# Reading the interface between a nanobody and a PINc protein

The starting design is a 113-residue nanobody modelled against the nucleotide-binding protein PINc from Cyanobacteriota, possibly a single domain of it. All structures and binding changes here come from computational prediction, with no laboratory measurement.

Target: MRVVIDVNVWVSGLLWGGLPGQILSLARNKRITSYISAELLLELKTTLQRDKFRQRLQERNYSVDSLLAIVQAISEIVQISEIAIPALRDPADAKIMATAITAHAECLITGDQDLLILQEFQGFSILTPTQMLDNYFPS

Starting nanobody: QVQLVESGGGLVQPGRSLRLSCAASGYRGGFILMAWYRQAPGKQRELVASIPIDLLTTYADSVKGRFTISRDNGKNTVYLQMNSLKPEDTAVYYCNVDDDGYWGQGTQVTVSS

In silico complex, binder last:
């Protein structure tokens, strides 16, 4: 199963686990295939460097570079080009949509309401972590 | 519901070894965050070691070179190999997954002559 994981889902899973963490564990164990672009990886780096995460990184004795190395090790890198998506309310979301299109993803996993409202785009579903697990990995 | 079962604690002499185990269940996709904490009497719970994924391990400075954390993702199990034990390692050791509230009941490790 080919997926793209939103930056905030990566952050939540890497730092706190939970449902986001279960998705990252599926990718680590090769039960799903995670795709990431250099653009998303840079956004993840910038996000992890924000002051609000500093204490959590210290508590876990993590470095940002070590977490990025994990993401790269369990993901396939794709190269994207700019695309225009008129349906997007936030043009900054174009990067993750372009990543999902380029990767031929089946699912984009996000908590972003601006993306979730689309429900589906060009053959991929847009789901929360909960929805993805309920649909594809029921308990 | 998430369940955590720690085992492997005991009373040992200084310089000996113990291996702690924690089996986790109740998650569909498994766990990304697995760690060991310890709490000595009158002290706050402190991180001993973490293994957020097989590719990264972290250790408290006081245990580096003596303790080794590992995991078996097929069994959702995390291990702590504790070598060269010292009296200051005496504590209740807790398994943790998903730092937001899933803790085991703990296993006592006592190091004394």
């Amino acid at each position: 199963m080919r997926v793209v994981i939103d930056v905030n889902v990566w952050v939540s899973g890497l730092l706190w686990g939970g449902l986001p963490g279960q998705i990252l564990s599926l990718a680590r164990n090769k039960r799903i295939t995670s795709y990431i672009s250099a653009e998303l990886l840079l956004e993840l780096k910038t996000t992890l460097q924000r002051d609000k995460f500093r204490q959590r990184l210290q508590e876990r004795n993590y470095s940002v570079d070590s977490l990025l190395a994990i993401v790269q090790a369990i993901s396939e890198i794709v190269q994207i080009s700019e695309i225009a998506i008129p349906a997007l309310r936030d043009p900054a979301d174009a990067k993750i949509m372009a990543t999902a299109i380029t990767a031929h993803a089946e699912c984009l996993i996000t908590g972003d309401q601006d993306l979730l409202i689309l429900q589906e785009f060009q053959g991929f579903s847009i789901l929360t972590p909960t929805q993805m697990l309920d649909n594809y990995f029921p308990s | 519901q998430v369940q955590l079962v720690e085992s492997g604690g005991g009373l040992v002499q200084p310089g000996r070894s113990l291996r702690l185990s924690c089996a986790a269940s109740g998650y569909r996709g498994g766990f990304i965050l697995m760690a060991w904490y310890r709490q000595a009497p009158g002290k706050q719970r402190e991180l001993v070691a973490s293994i957020p994924i097989d590719l990264l391990t972290t250790y408290a400075d006081s245990v580096k070179g003596r303790f080794t954390i590992s995991r078996d993702n097929g069994k959702n199990t995390v291990y702590l190999q504790m070598n060269s034990l010292k009296p200051e390692d005496t504590a209740v050791y807790y398994c943790n997954v998903d730092d937001d509230g899933y803790w085991g009941q703990g296993t006592q490790v006592t190091v004394s002559s």

Numbering runs sequentially along each chain and follows no antibody scheme. CDR1 lies along target G21 to S25 and reaches the C-terminal tail. CDR2 covers target R28, Y62 and I70, while CDR3 meets target G17, G18, R56 and R60. Each trial makes substitutions in the best design so far, called the reference, and is compared with it.

## Trial 1: L33I

The L33I variant is predicted to associate far less readily than the reference. Binder L33 rests against target L14, W16 and G17, whereas the variant has no reliable pose. Isoleucine branches closer to the backbone, which may fit poorly in these surroundings.

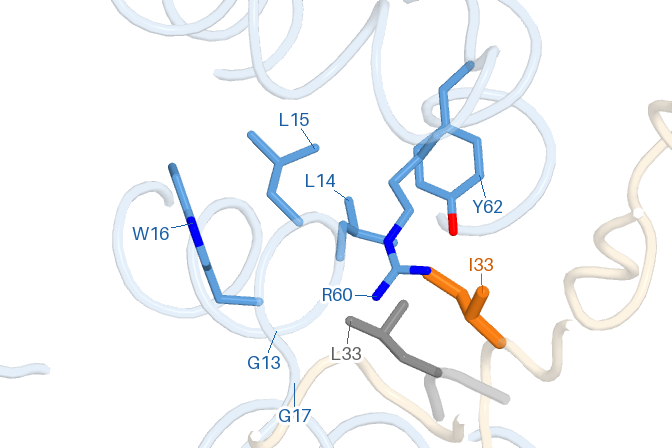
L33I near target L14, W16 and G17, with the old side chain gray, the new one orange and target residues blue. Dashes in these pictures mark polar contacts in a single prediction; some don't hold up in repeat predictions, and the text doesn't count them.

## Trial 2: L55S

Given L55S, the nanobody is expected to bind much worse. Binder L55 only grazes target A73 and I74, and the serine variant cannot be placed with confidence. Such light contacts do not explain so large a loss.

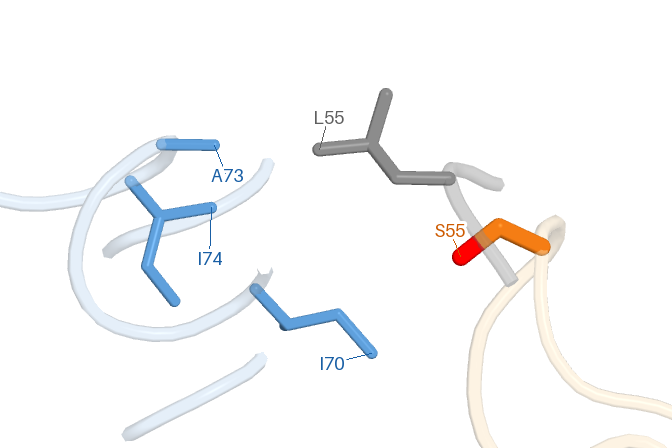
L55S near target I70, A73 and I74.

## Trial 3: P52F

P52F is predicted to be roughly binding-neutral. Proline touches target Y62, and phenylalanine extends that packing to L14 and I70. Binder L33, however, trades target W16 and G17 for R60, so gains and losses may cancel. The substitution is not kept.

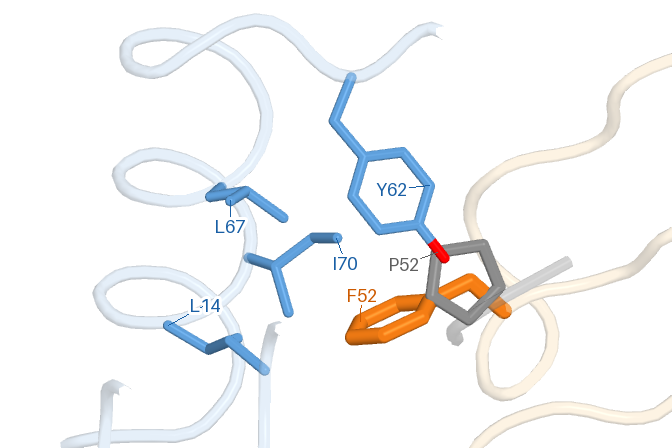
P52F among target L14, Y62, L67 and I70.

## Trial 4: D54Y

D54Y is computed to be very unfavorable for binding. Binder D54 forms a salt bridge with target R28, and no dependable pose emerges with tyrosine. Losing the charge that complements the arginine is a plausible cause.

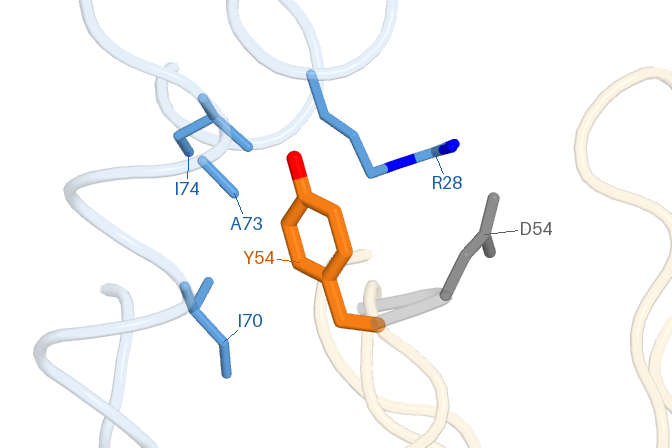
D54Y near target R28, I70 and I74.

## Trial 5: G30L

The G30L variant is expected to associate far less readily. Binder G30 brushes target Q22 and S25; with leucine, the placement becomes uncertain. CDR1 may need glycine's small size or backbone freedom here.

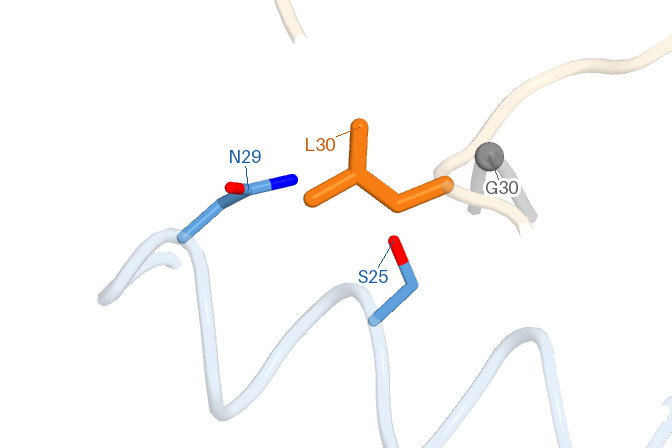
G30L, overlaid on the reference pose, beside target S25 and N29.

## Trial 6: D98I

With D98I, the nanobody is predicted to bind worse. Binder D98 lies against target G17 and hydrogen-bonds to the backbone of G18. Isoleucine's side chain cannot make that bond, which may explain why the variant lacks a well-defined pose.

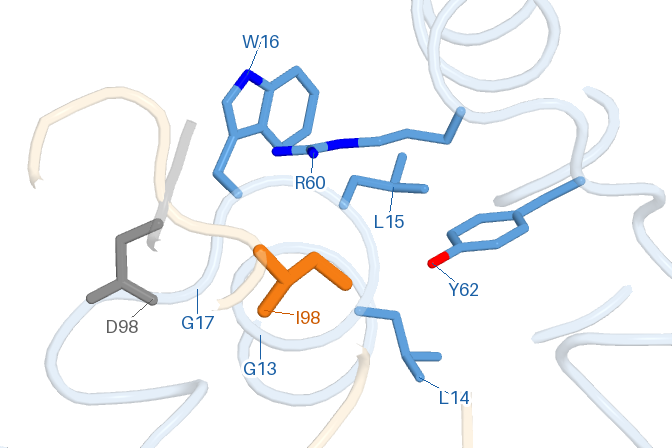
D98I near target W16, G17 and R60.

## Trial 7: G30E, P52A and L56I

This combination is a large predicted loss for binding. In the reference, binder G30 skims target Q22 and S25, P52 meets Y62, and L56 covers S66 and I70. The variant has no trustworthy pose. Replacing G30 again is suspect, but the three effects cannot be separated.

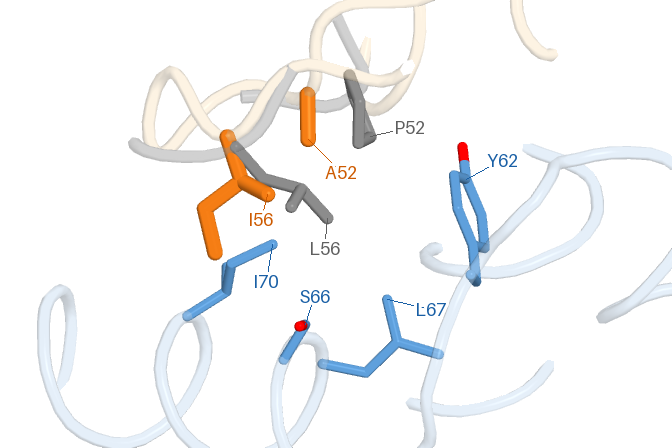
L56I and P52A, overlaid on the reference pose, near target Y62, S66 and I70.

## Trial 8: I53F

I53F is predicted to be favorable for binding and enters the reference. Isoleucine contacts target R28 and I70. Phenylalanine keeps I70, reaches L14 and L24, and hydrogen-bonds to target R28 through its backbone. Binder L55 also settles against target R28 and I70. The larger ring probably fills this nonpolar patch more completely.

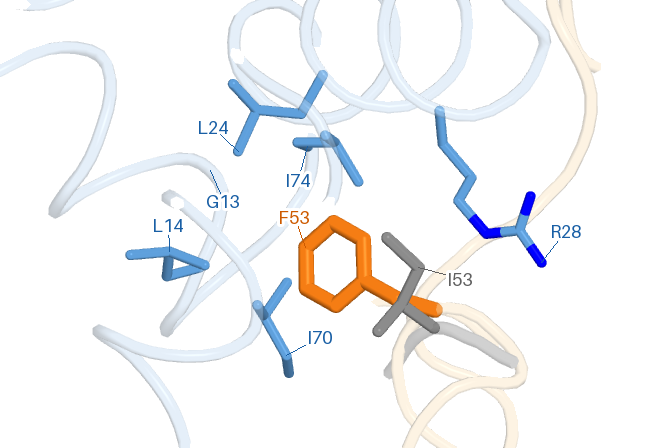
I53F among target L14, L24, R28 and I70.

## Trial 9: Y27S, D98L and D99F

This variant is modelled to associate far less readily. Binder Y27 and D98 hydrogen-bond to the target's G18 backbone, and D99 packs against target W16 and forms a salt bridge with R56. The variant's position is unresolved. Stripping away these polar partners probably hurts, though no single substitution can be blamed.

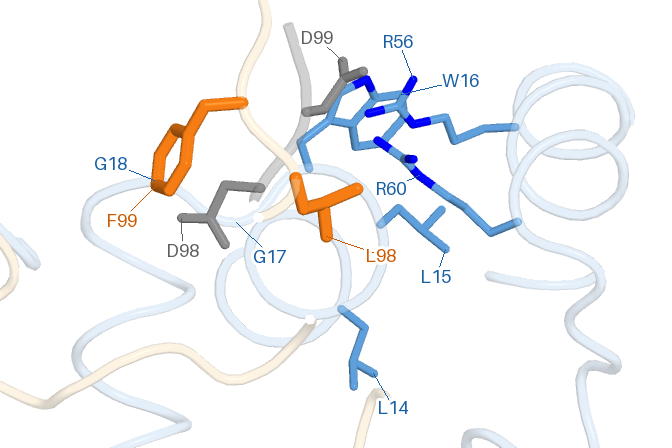
D98L and D99F near target W16, G18, R56 and R60.

## Trial 10: R28H

Given R28H, the nanobody is predicted to bind much worse. Binder R28 hydrogen-bonds to target Q22 and the F137 backbone, and pairs with D134. Histidine yields no convincing pose. Shorter and mostly uncharged, it presumably cannot span the same partners.

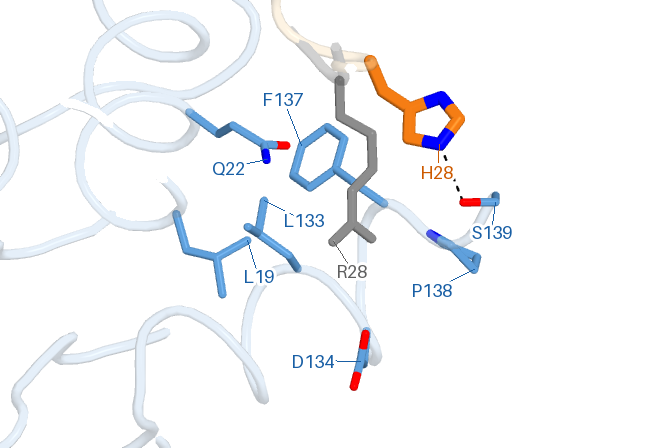
Binder R28H near target Q22, D134 and F137.

## Trial 11: F31N

F31N is expected to be about binding-neutral and is not retained. Binder F31 has no persistent target contact, and asparagine merely brushes target S25. This side chain seems to contribute little to the interface.

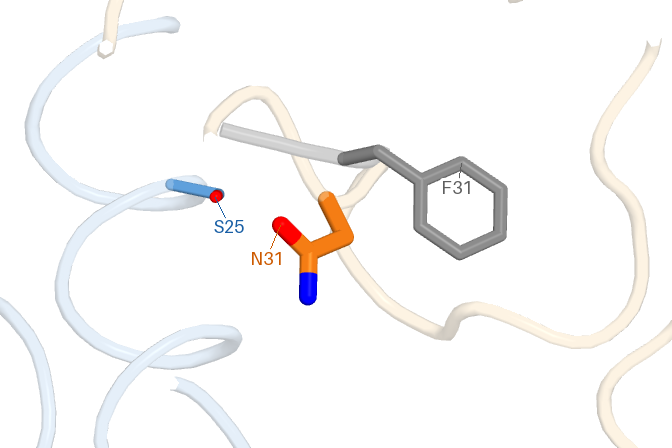
F31N beside target S25.

## Trial 12: L33I

Repeated with F53 present, L33I is predicted to be unfavorable for binding. Leucine packs against target W16, while isoleucine makes only glancing contacts with G13 to G17, R60 and Y62. Looser packing may account for the loss.

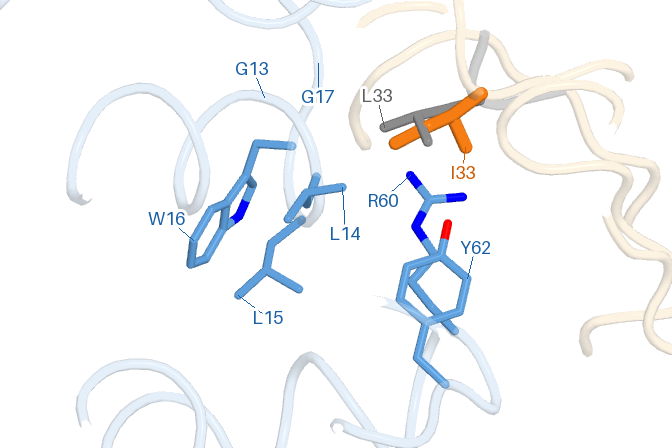
L33I near target G13 to G17, R60 and Y62.

## Trial 13: Y27K

The Y27K variant is computed to associate less readily. Lysine preserves the contact with target Q22 but loses tyrosine's hydrogen bond to the G18 backbone. Binder F53 also leaves target L24, and Y59 loses its bond to N61. The tyrosine may help hold the whole nanobody in register.

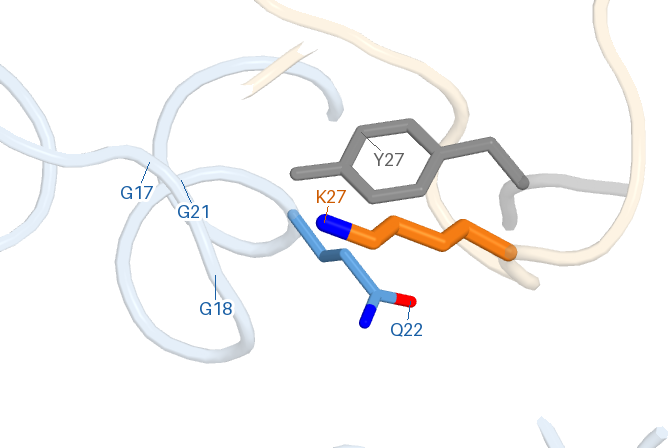
Y27K near target G18, G21 and Q22.

## Trial 14: G29F

With G29F, the nanobody is expected to bind better, and this variant becomes the reference. Glycine offers a backbone hydrogen bond to target S25. Phenylalanine retains it and adds packing against Q22, L26, L133 and F137. Covering this largely hydrophobic surface appears to outweigh the loss of binder R28's salt bridge to target D134.

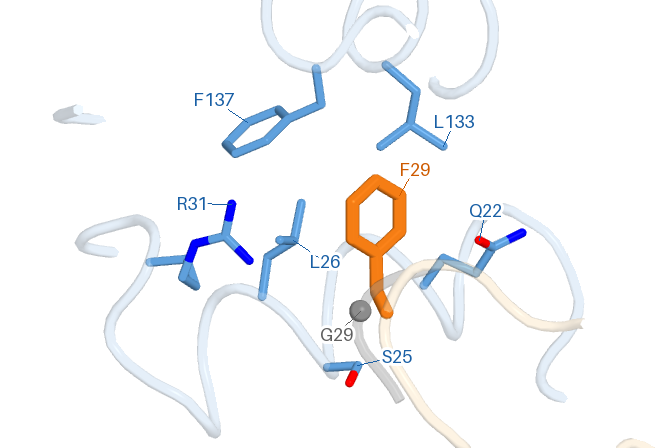
G29F among target Q22, L26, L133 and F137.

## Trial 15: L33I, P52L and G101D

Together these are a predicted gain for binding, and all three are carried forward. Binder I33 keeps target W16 and adds R60, L52 keeps Y62 and adds I70, and position 101 stays clear of the target. Binder D54 regains its salt bridge to target R28. Since L33I alone fared poorly in earlier backgrounds, its effect may depend on its neighbors, or the other substitutions may compensate.

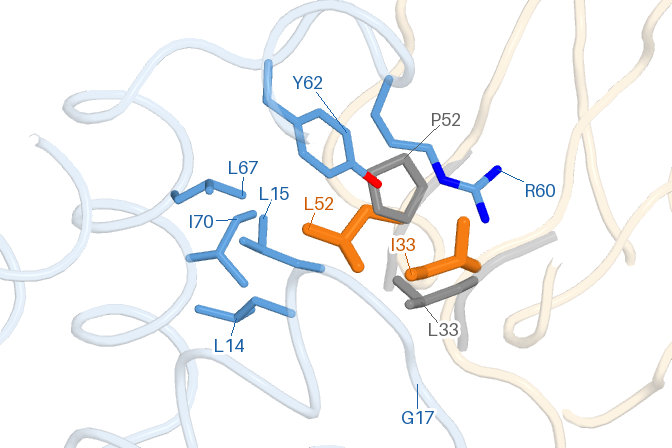
L33I and P52L near target R60, Y62 and I70.

## Trial 16: F29L, I33F and S50H

This set is modelled as unfavorable for binding. Binder L29 still touches target Q22 but gives up phenylalanine's packing with L26 and F137 and the backbone hydrogen bonds. F33 keeps target W16 and R60, and H50 engages R60 and Y62 more closely than serine does. The thinner packing at position 29 is a plausible cause, though it is not isolated.

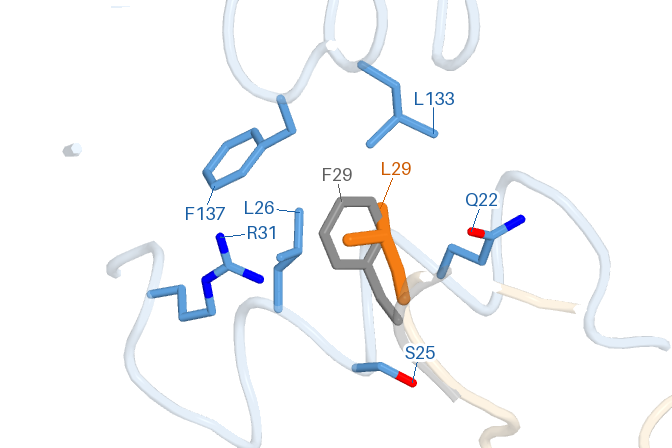
F29L near target Q22, L26 and F137.

## Trial 17: I32W, L56Y and T57A

This variant is predicted to associate more readily and becomes the reference. Binder W32 keeps target G21, L24 and S25, releases G17, and reaches L14 and I70. Y56 retains target Y62, S66 and I70, adds L67, and hydrogen-bonds to the S63 backbone. Position 57 makes no lasting contact. Binder F53 shifts from target L24 and I70 toward S25 and N29. The new aromatics plausibly improve coverage, but their individual contributions are unknown.

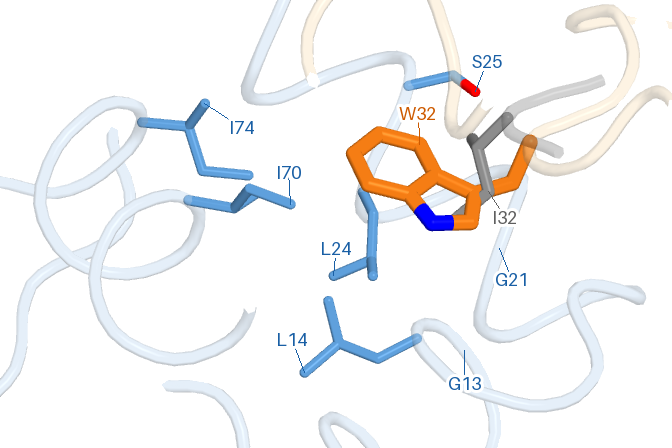
I32W among target L14, G21, L24, S25 and I70.

## The final design

The best design overall carries G29F, I32W, L33I, P52L, I53F, L56Y, T57A and G101D. It is predicted to bind far better than the starting design, with a confidently modelled interface.

Final nanobody: QVQLVESGGGLVQPGRSLRLSCAASGYRFGFWIMAWYRQAPGKQRELVASILFDLYATYADSVKGRFTISRDNGKNTVYLQMNSLKPEDTAVYYCNVDDDDYWGQGTQVTVSS

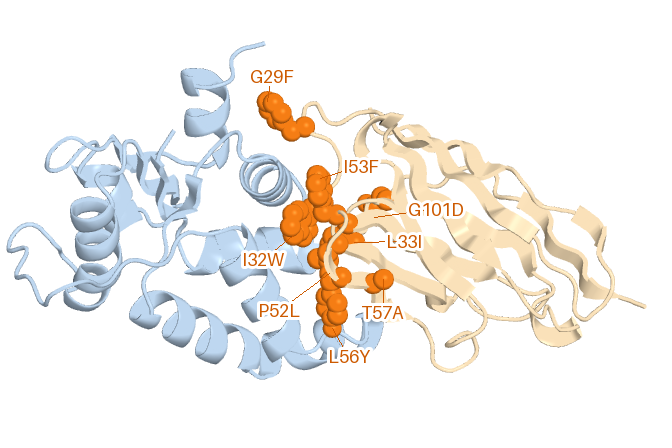
The final complex, with the target pale blue, the binder pale orange and side chains that differ from the start as orange spheres.

## What this target wants from a binder

The predictions favor aromatic side chains over the target's nonpolar patches. The clearest evidence is for binder F29, against target L26, L133 and F137, and for F53, which ends up beside target S25, R28 and N29. Binder W32 near target L14 and L24, Y56 near Y62 and L67, and the aliphatic I33 and L52 have support only in combinations.

They also favor keeping the polar partners around this core: binder Y27 beside target Q22, binder R28 at the target's tail, D54 opposite target R28, and D98 at the G18 backbone. Binder D99 complements target R56 and R60, though it is never tested alone.

The changes to avoid, by these predictions, are replacing those polar residues, adding bulk at binder G30, shrinking L55 to serine and introducing L33I alone. More contacts do not guarantee better predicted binding, as P52F shows, so each substitution has to be judged together with what its neighbors gain and lose.